Nanobody mutations at an acylphosphatase interface

The target was the acylphosphatase of Methanothrix thermoacetophila. Its site combined a helical face, carrying both charged and hydrophobic side chains, with neighbouring beta strands.

Target sequence: MTICVRVRVSGRVQGVGYRYYTTTHAKALGVKGWIRNLPGGGVEAVLEGERKSVGELLGLMKSGPSGAMVSGMEIAEVECKGHDDFKIIY

Starting nanobody (VHH): EVQLVESGGGLVQPGRSLTLSCAASGFTIDSTLMGWYRQAPGKQRELVAAIVYDVINYADSVKGRFTISRDNAKNSIYLQMNSLRPEDTALYYCAKGRSLSIGSENPAYYDYWGQGTQVTVSS

Predicted structure:
Amino acid sequence: MTICVRVRVSGRVQGVGYRYYTTTHAKALGVKGWIRNLPGGGVEAVLEGERKSVGELLGLMKSGPSGAMVSGMEIAEVECKGHDDFKIIY
Amino acid sequence: EVQLVESGGGLVQPGRSLTLSCAASGFTIDSTLMGWYRQAPGKQRELVAAIVYDVINYADSVKGRFTISRDNAKNSIYLQMNSLRPEDTALYYCAKGRSLSIGSENPAYYDYWGQGTQVTVSS
Repeated sequence: MTICVRVRVSGRVQGVGYRYYTTTHAKALGVKGWIRNLPGGGVEAVLEGERKSVGELLGLMKSGPSGAMVSGMEIAEVECKGHDDFKIIY
Repeated sequence: EVQLVESGGGLVQPGRSLTLSCAASGFTIDSTLMGWYRQAPGKQRELVAAIVYDVINYADSVKGRFTISRDNAKNSIYLQMNSLRPEDTALYYCAKGRSLSIGSENPAYYDYWGQGTQVTVSS
């Protein structure tokens, strides 16, 4: 079953390789969508894929790369848009 | 109507294990923030563990000893409690969050609570 979520991640997650880490795992899991830094700090992403793969990616995003500190994650279900890859956007 | 029913509490000796269960009805738990909280006499209710999707948050005091899990087919969450200590003695509550946000576990952000199951760790 394909699901789509938007996630906003707070904490020390900019300048620590967080978007590259997330992109690498998303591609490995077949999760599509995008990820970006937020202007005020934090990271926002949209994840589209199989429920198990999206769930696993959310778990990896909670852990983050070494150097990251995730203090919270706001998750919301959103409409799927048919993404065909996973991109860092700016 | 939302209902949460905890079970599995009891009296155990230090170092032993217990498994708590929480059966949910009135909603599906597979995309819902669920949590275990506990309250010892004279203390405020505190987080033990929370889960939403595959994102899990544990209180530092139980990390490595307790495990939260979810069974979507049974619409239930569980708390496996290993290496129990006297300070784990408390009334344990199952709770349903009003949102999907995790990492800011304030009891006020949970809108449904069970009646609790007592865990007592004593010689």

All structures and binding outcomes here were predicted in silico, and none was measured. Numbering is sequential along each chain, not by an antibody scheme. Each candidate was made from, and compared with, the best design so far, called the reference.

1. The first candidate combined D54H and I56K in CDR2 with I102W in CDR3. Asp54 had rested on target Gly55, Ile56 had grazed target Lys62, and Ile102 had shared a backbone hydrogen bond with target Met73. It ranked far worse than the start. No reliable pose emerged, so the contacts could not explain the loss.

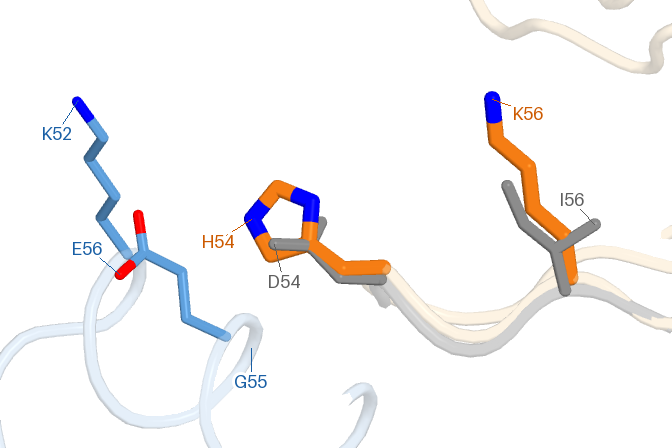
D54H and I56K near target Lys52, Gly55 and Glu56, with old side chains gray, new ones orange and target residues blue. Only one of the repeated predictions is pictured each time, with dashes for its possible hydrogen bonds; the description keeps to bonds found in a majority of the models.

2. L100N changed a CDR3 leucine that had packed against target Ile75. Predicted affinity rose sharply, and this became the reference. Asn100 kept that packing and added a backbone-to-backbone hydrogen bond with Ile75. Binder Tyr53 lost its contacts with target Ile3 and Glu77, and binder Ser101 loosened from target Glu74. Since the new bond used the main chain, asparagine probably helped by letting the loop settle against the target strand.

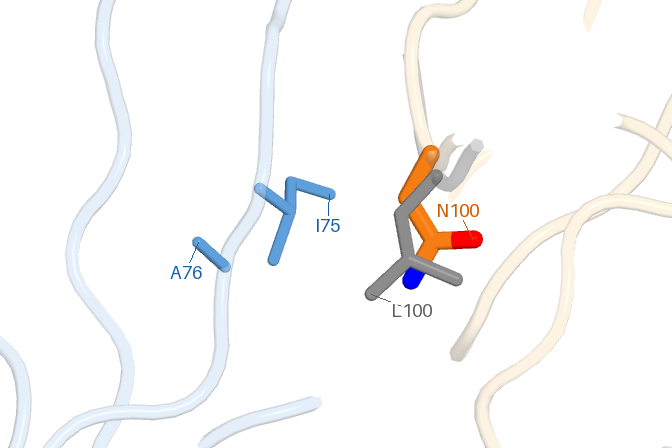
L100N beside target Ile75 and Ala76.

3. Next came D30Y, Y53F and S101D. Asp30, in CDR1, had held target Arg51 through a salt bridge and a backbone hydrogen bond. Tyr53 had lain against target Arg51, Leu58 and Ile75, while Ser101 had skimmed target Met73 and Glu74. The candidate underperformed badly in silico. Tyr30 merely leaned on Arg51, and Phe53 kept only Ile75. Asp101 bonded to the Met73 backbone, apparently too little to offset the lost charge pair and packing.

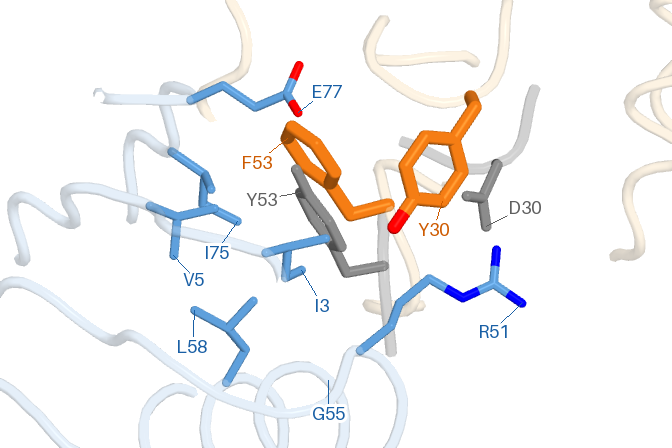
Y53F and D30Y with target residues including Arg51, Leu58 and Ile75.

4. D54H, S101Y and G103V altered the aspartate on target Gly55 and two CDR3 residues that had lightly touched the target strand from Ser71 to Glu74. The predicted effect was strongly negative. His54 reached target Gly55 and Glu56, while Tyr101 and Val103 paired with the backbones of target Ile75 and Met73, respectively. These gains did not explain the result, though losing an acid or a flexible glycine might have.

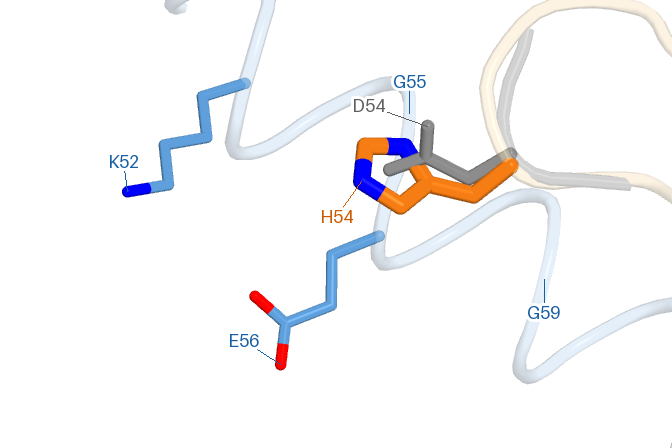
D54H beside target Lys52, Gly55, Glu56 and Gly59.

5. D54I, I56W and N100T replaced the residues that had sat on target Gly55, brushed target Lys62 and paired with target Ile75. Predicted affinity fell steeply, and the nanobody could not be placed with confidence. Added bulk in CDR2 or a disturbed CDR3 backbone could have been responsible.

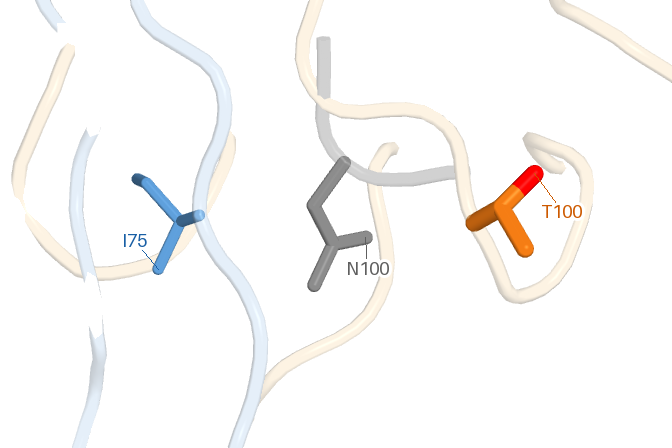
N100T near target Ile75, overlaid on the reference pose.

6. This candidate carried S31Y, D54N and N100W. Ser31 had made glancing contact with target Arg51 and Glu77, Asp54 had met target Gly55, and Asn100 had bonded to target Ile75. It ranked far below the reference and gave no dependable pose. Tryptophan may have been too large for close backbone pairing, but it was not tested alone.

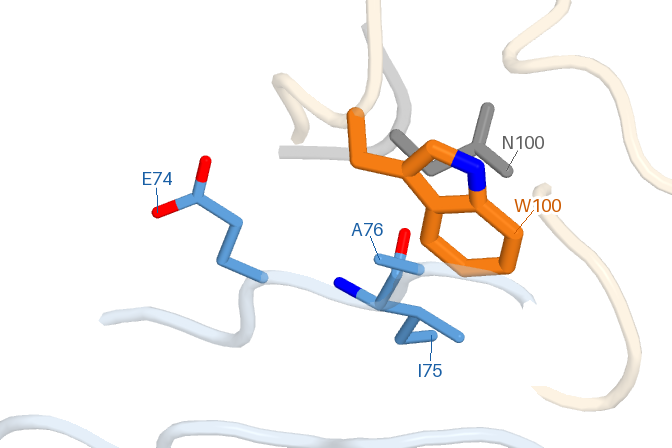
N100W laid onto the reference pose, with target Glu74, Ile75 and Ala76.

7. D54N, N100T and S101K went in together, at positions that had contacted target Gly55, Ile75 and, faintly, Met73 and Glu74. The candidate ranked worse. Thr100 packed against Ile75 and bonded to its backbone, but the main-chain pairing was gone. Asn54 and Lys101 gained nothing, and binder Asp30 and Tyr53 each lost a contact with target Arg51. A looser fit on both strand and helix seemed the likely cost.

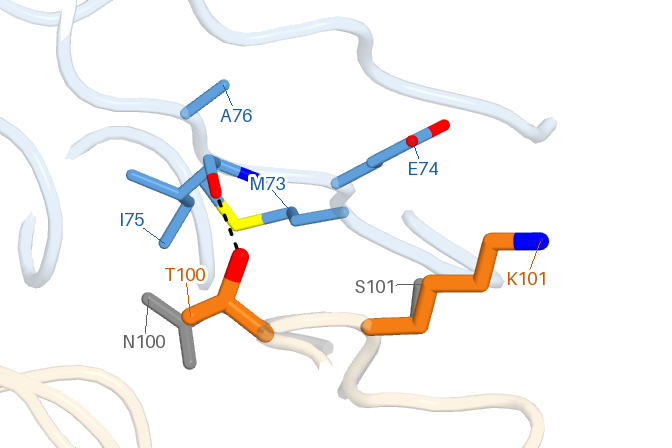
N100T and S101K along target Met73 to Ala76.

8. D30Q, Y53I and I56E changed the salt-bridge partner of target Arg51, the ring lying on target Arg51, Leu58 and Ile75, and the isoleucine near target Lys62. Together they were expected to hurt considerably. Gln30 only packed against Arg51, Ile53 scarcely reached the hydrophobic patch, and Glu56 formed no salt bridge with Lys62. Binder Val55 also came off target Met73. Losing both the acid and the ring plausibly explained the drop.

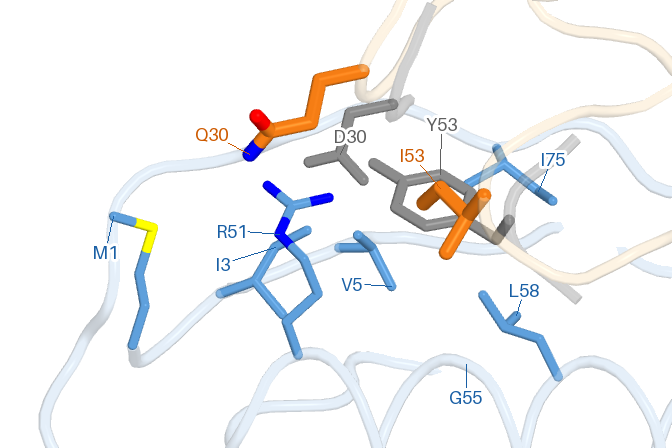
Y53I and D30Q with target residues including Ile3, Val5, Arg51, Leu58 and Ile75.

9. G103A added a methyl group to a residue that had only grazed target Ser71 and Gly72. Predicted affinity dropped a long way. Ala103 did pack against Gly72, so lack of contact was not the explanation. More likely, the loop needed a backbone shape or a close approach that glycine allowed.

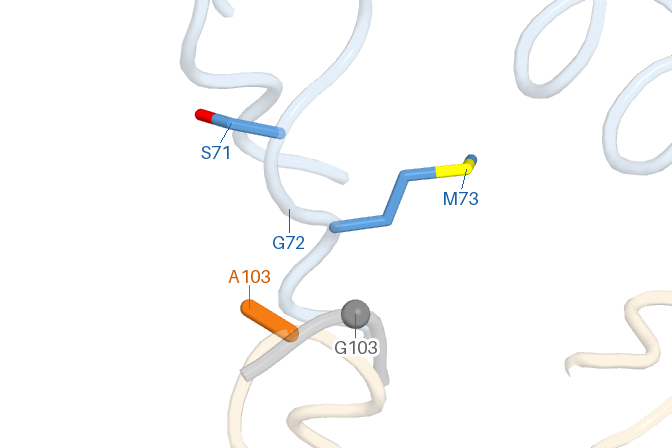
G103A beside target Ser71, Gly72 and Met73.

10. Y53S, D54N and N57R all lay in CDR2. Tyr53 had covered target Arg51, Leu58 and Ile75, Asp54 had touched target Gly55, and Asn57 had just reached target Lys62. The candidate underperformed severely in silico, with no trustworthy pose. Serine may have left a gap, and the shift toward positive charge probably suited the target's Arg51 and Lys62 poorly.

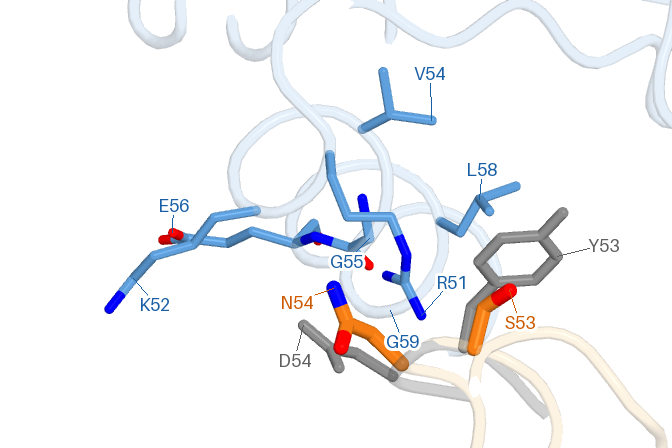
Y53S and D54N overlaid on the reference pose, near target Arg51, Gly55 and Leu58.

11. D54V, I56E and I102L replaced the residues that had rested on target Gly55, skimmed target Lys62 and paired with target Met73. The predicted effect was heavily negative. The binding orientation was uncertain, so no individual mutation could be blamed.

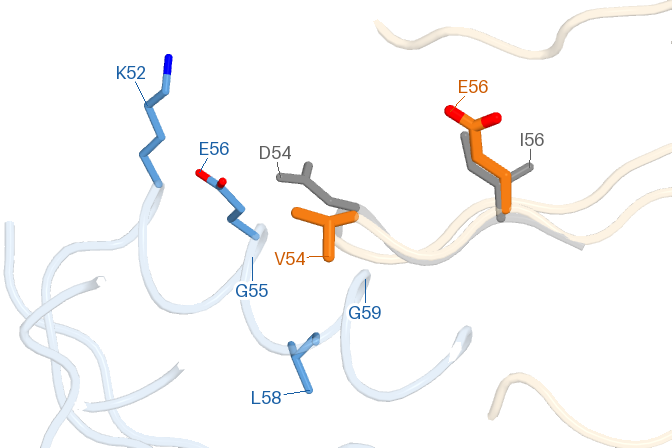
D54V and I56E laid onto the reference pose, near target Gly55, Glu56 and Leu58.

12. V52L, I56L and Y109E changed peripheral positions. Val52 had brushed target Ile75, Ile56 had brushed target Lys62, and Tyr109 had made no lasting target contact. This candidate outperformed the reference in silico and replaced it. Leu52 packed against Ile75, while Leu56 and Glu109 added no contacts. Target Arg51 gained a salt bridge with binder Asp54, but lost its backbone hydrogen bond with binder Asp30 and its packing with binder Tyr53. The new packing or charge pair may have helped, though no mutation was isolated.

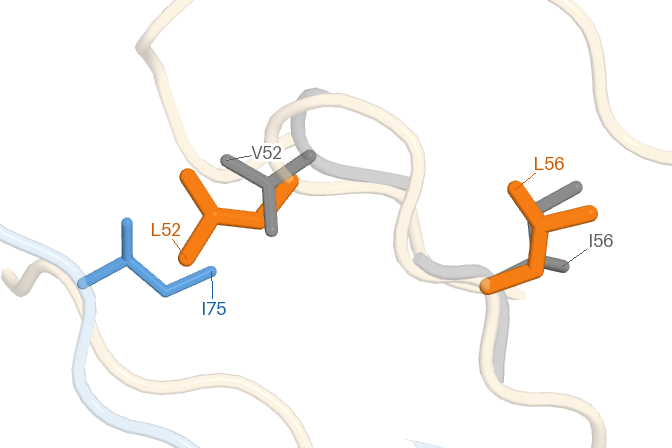
V52L and I56L with target Ile75.

13. L52F put an aromatic ring in place of the leucine lying against target Ile75. It ranked far worse, and no convincing complex formed. With valine and leucine both tolerated there, phenylalanine probably exceeded the available space.

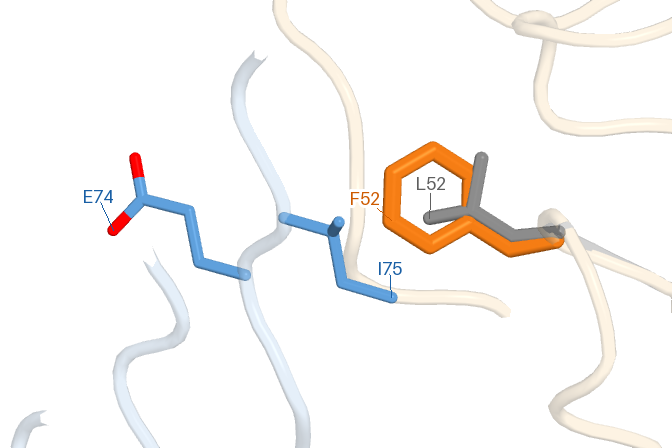
L52F overlaid on the reference pose, beside target Glu74 and Ile75.

14. G103F replaced the glycine that had hovered by target Ser71 and Gly72. The mutation was expected to hurt greatly. Phe103 spread across target Lys62, Val70, Gly72 and Met73. Meanwhile, binder Asp54 lost its salt bridge to target Arg51, although binder Asp30 regained its backbone bond there. As with alanine, extra packing seemed unable to make up for losing glycine.

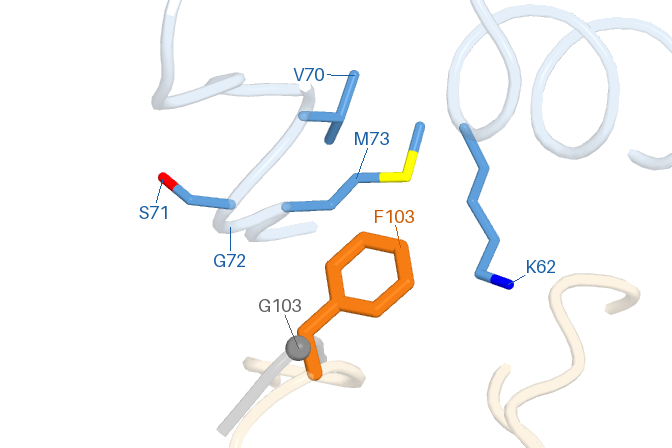
G103F with target Lys62 and Val70 to Met73.

15. L56E, N57D and S101L altered light contacts, the first two with target Lys62 and the third with target Met73 and Glu74. Predicted affinity fell. Asp57 formed a salt bridge with Lys62, Leu101 packed against target Gly72 and Glu74, and Glu56 stayed marginal. The new contacts offered no clear reason for the decline.

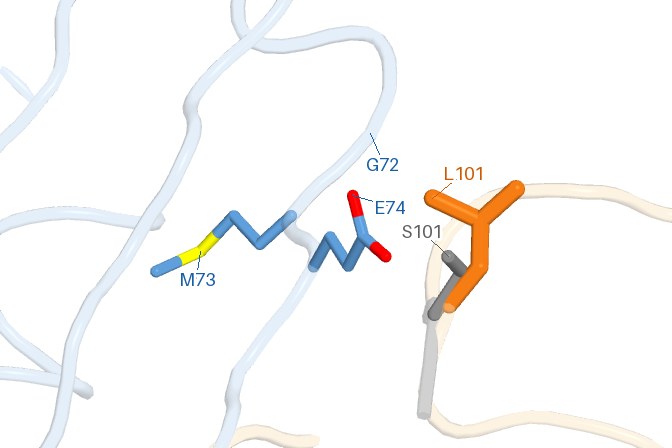
S101L beside target Gly72, Met73 and Glu74.

16. Y53F, D54N and S101D were combined. Tyr53 had rested on target Val5, Leu58 and Ile75, Asp54 had bridged to target Arg51, and Ser101 had grazed target Met73 and Glu74. The candidate ranked much worse. Phe53 kept the packing, but Asn54 lost the salt bridge. Asp101 bonded to the Met73 backbone while pressing against Glu74, another acid. Poorer charge matching was a plausible cause, as was the missing tyrosine hydroxyl.

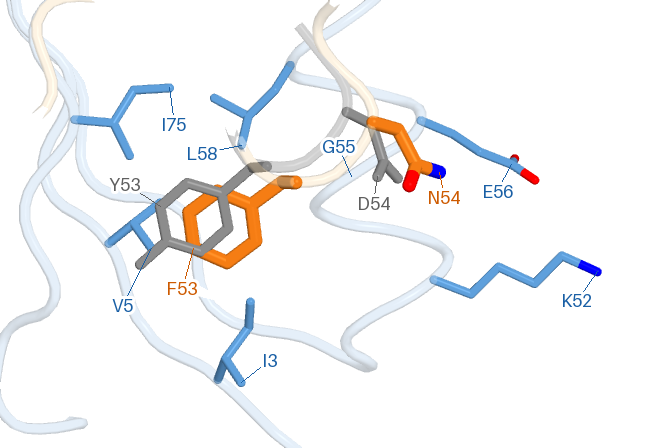
Y53F and D54N with target residues including Val5, Gly55, Leu58 and Ile75.

17. L52V, D54E and E109Q changed the leucine on target Ile75, the aspartate engaging target Arg51 and Gly55, and a glutamate without steady target contact. The predicted effect was positive, making this the reference. Glu54 kept both contacts, and Val52 eased away from Ile75. Binder Asp30 recovered its backbone bond to Arg51, and binder Tyr53 its packing there. The longer acid may have let these interactions coexist, although restoring Val52 could also have done so.

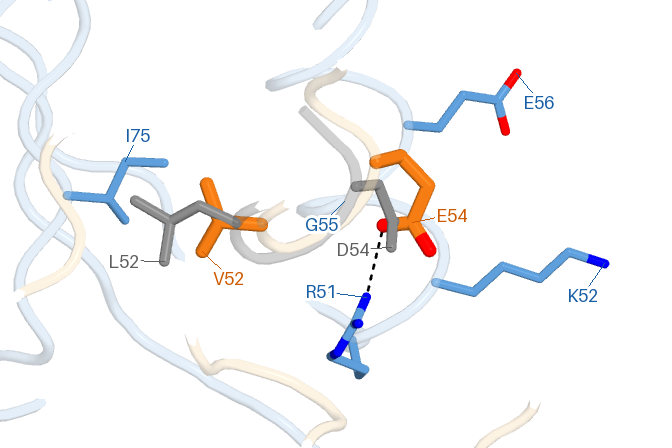
D54E and L52V with target Arg51, Lys52, Gly55, Glu56 and Ile75.

Candidate 17 was the best overall and ranked far better than the start, from which it differed by D54E, I56L, L100N and Y109Q. Its interface was predicted with confidence.

Final sequence: EVQLVESGGGLVQPGRSLTLSCAASGFTIDSTLMGWYRQAPGKQRELVAAIVYEVLNYADSVKGRFTISRDNAKNSIYLQMNSLRPEDTALYYCAKGRSNSIGSENPAQYDYWGQGTQVTVSS

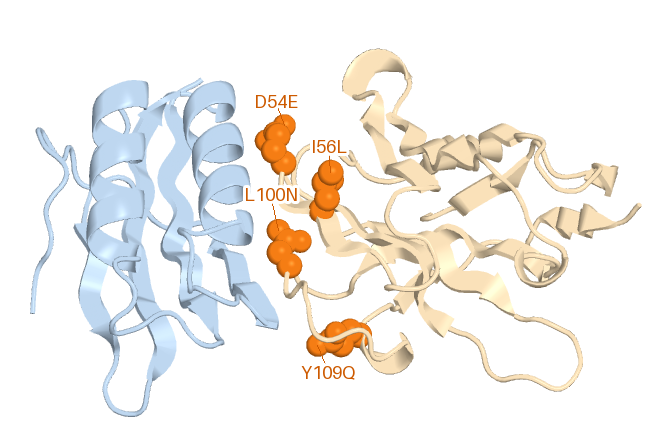
The final complex, with the target pale blue, the binder pale orange and side chains that differ from the start as orange spheres.

On the target's helical face, the predictions favored acids at binder positions 30 and 54, both bridging to target Arg51 despite the like charge of framework Arg70 nearby. They also favored tyrosine at 53, covering target Arg51, Leu58 and Ile75. Binder Val55, never varied, supplied compact hydrophobic packing against target Leu58, Lys62 and Met73, and binder Leu56 made a backbone hydrogen bond to Lys62.

Along the target strand, the predictions favored backbone pairing: binder Asn100 with target Ile75 and binder Ile102 with target Met73, followed by glycine at 103. Single mutations gave the firmest guidance, supporting asparagine over leucine at 100 and arguing against phenylalanine at 52 or replacing Gly103. Removing either acid or replacing Tyr53 also looked worth avoiding, though those changes were only tested in combinations. Added contacts alone were a poor guide to predicted affinity, which seemed to depend more on loop fit and matching charges.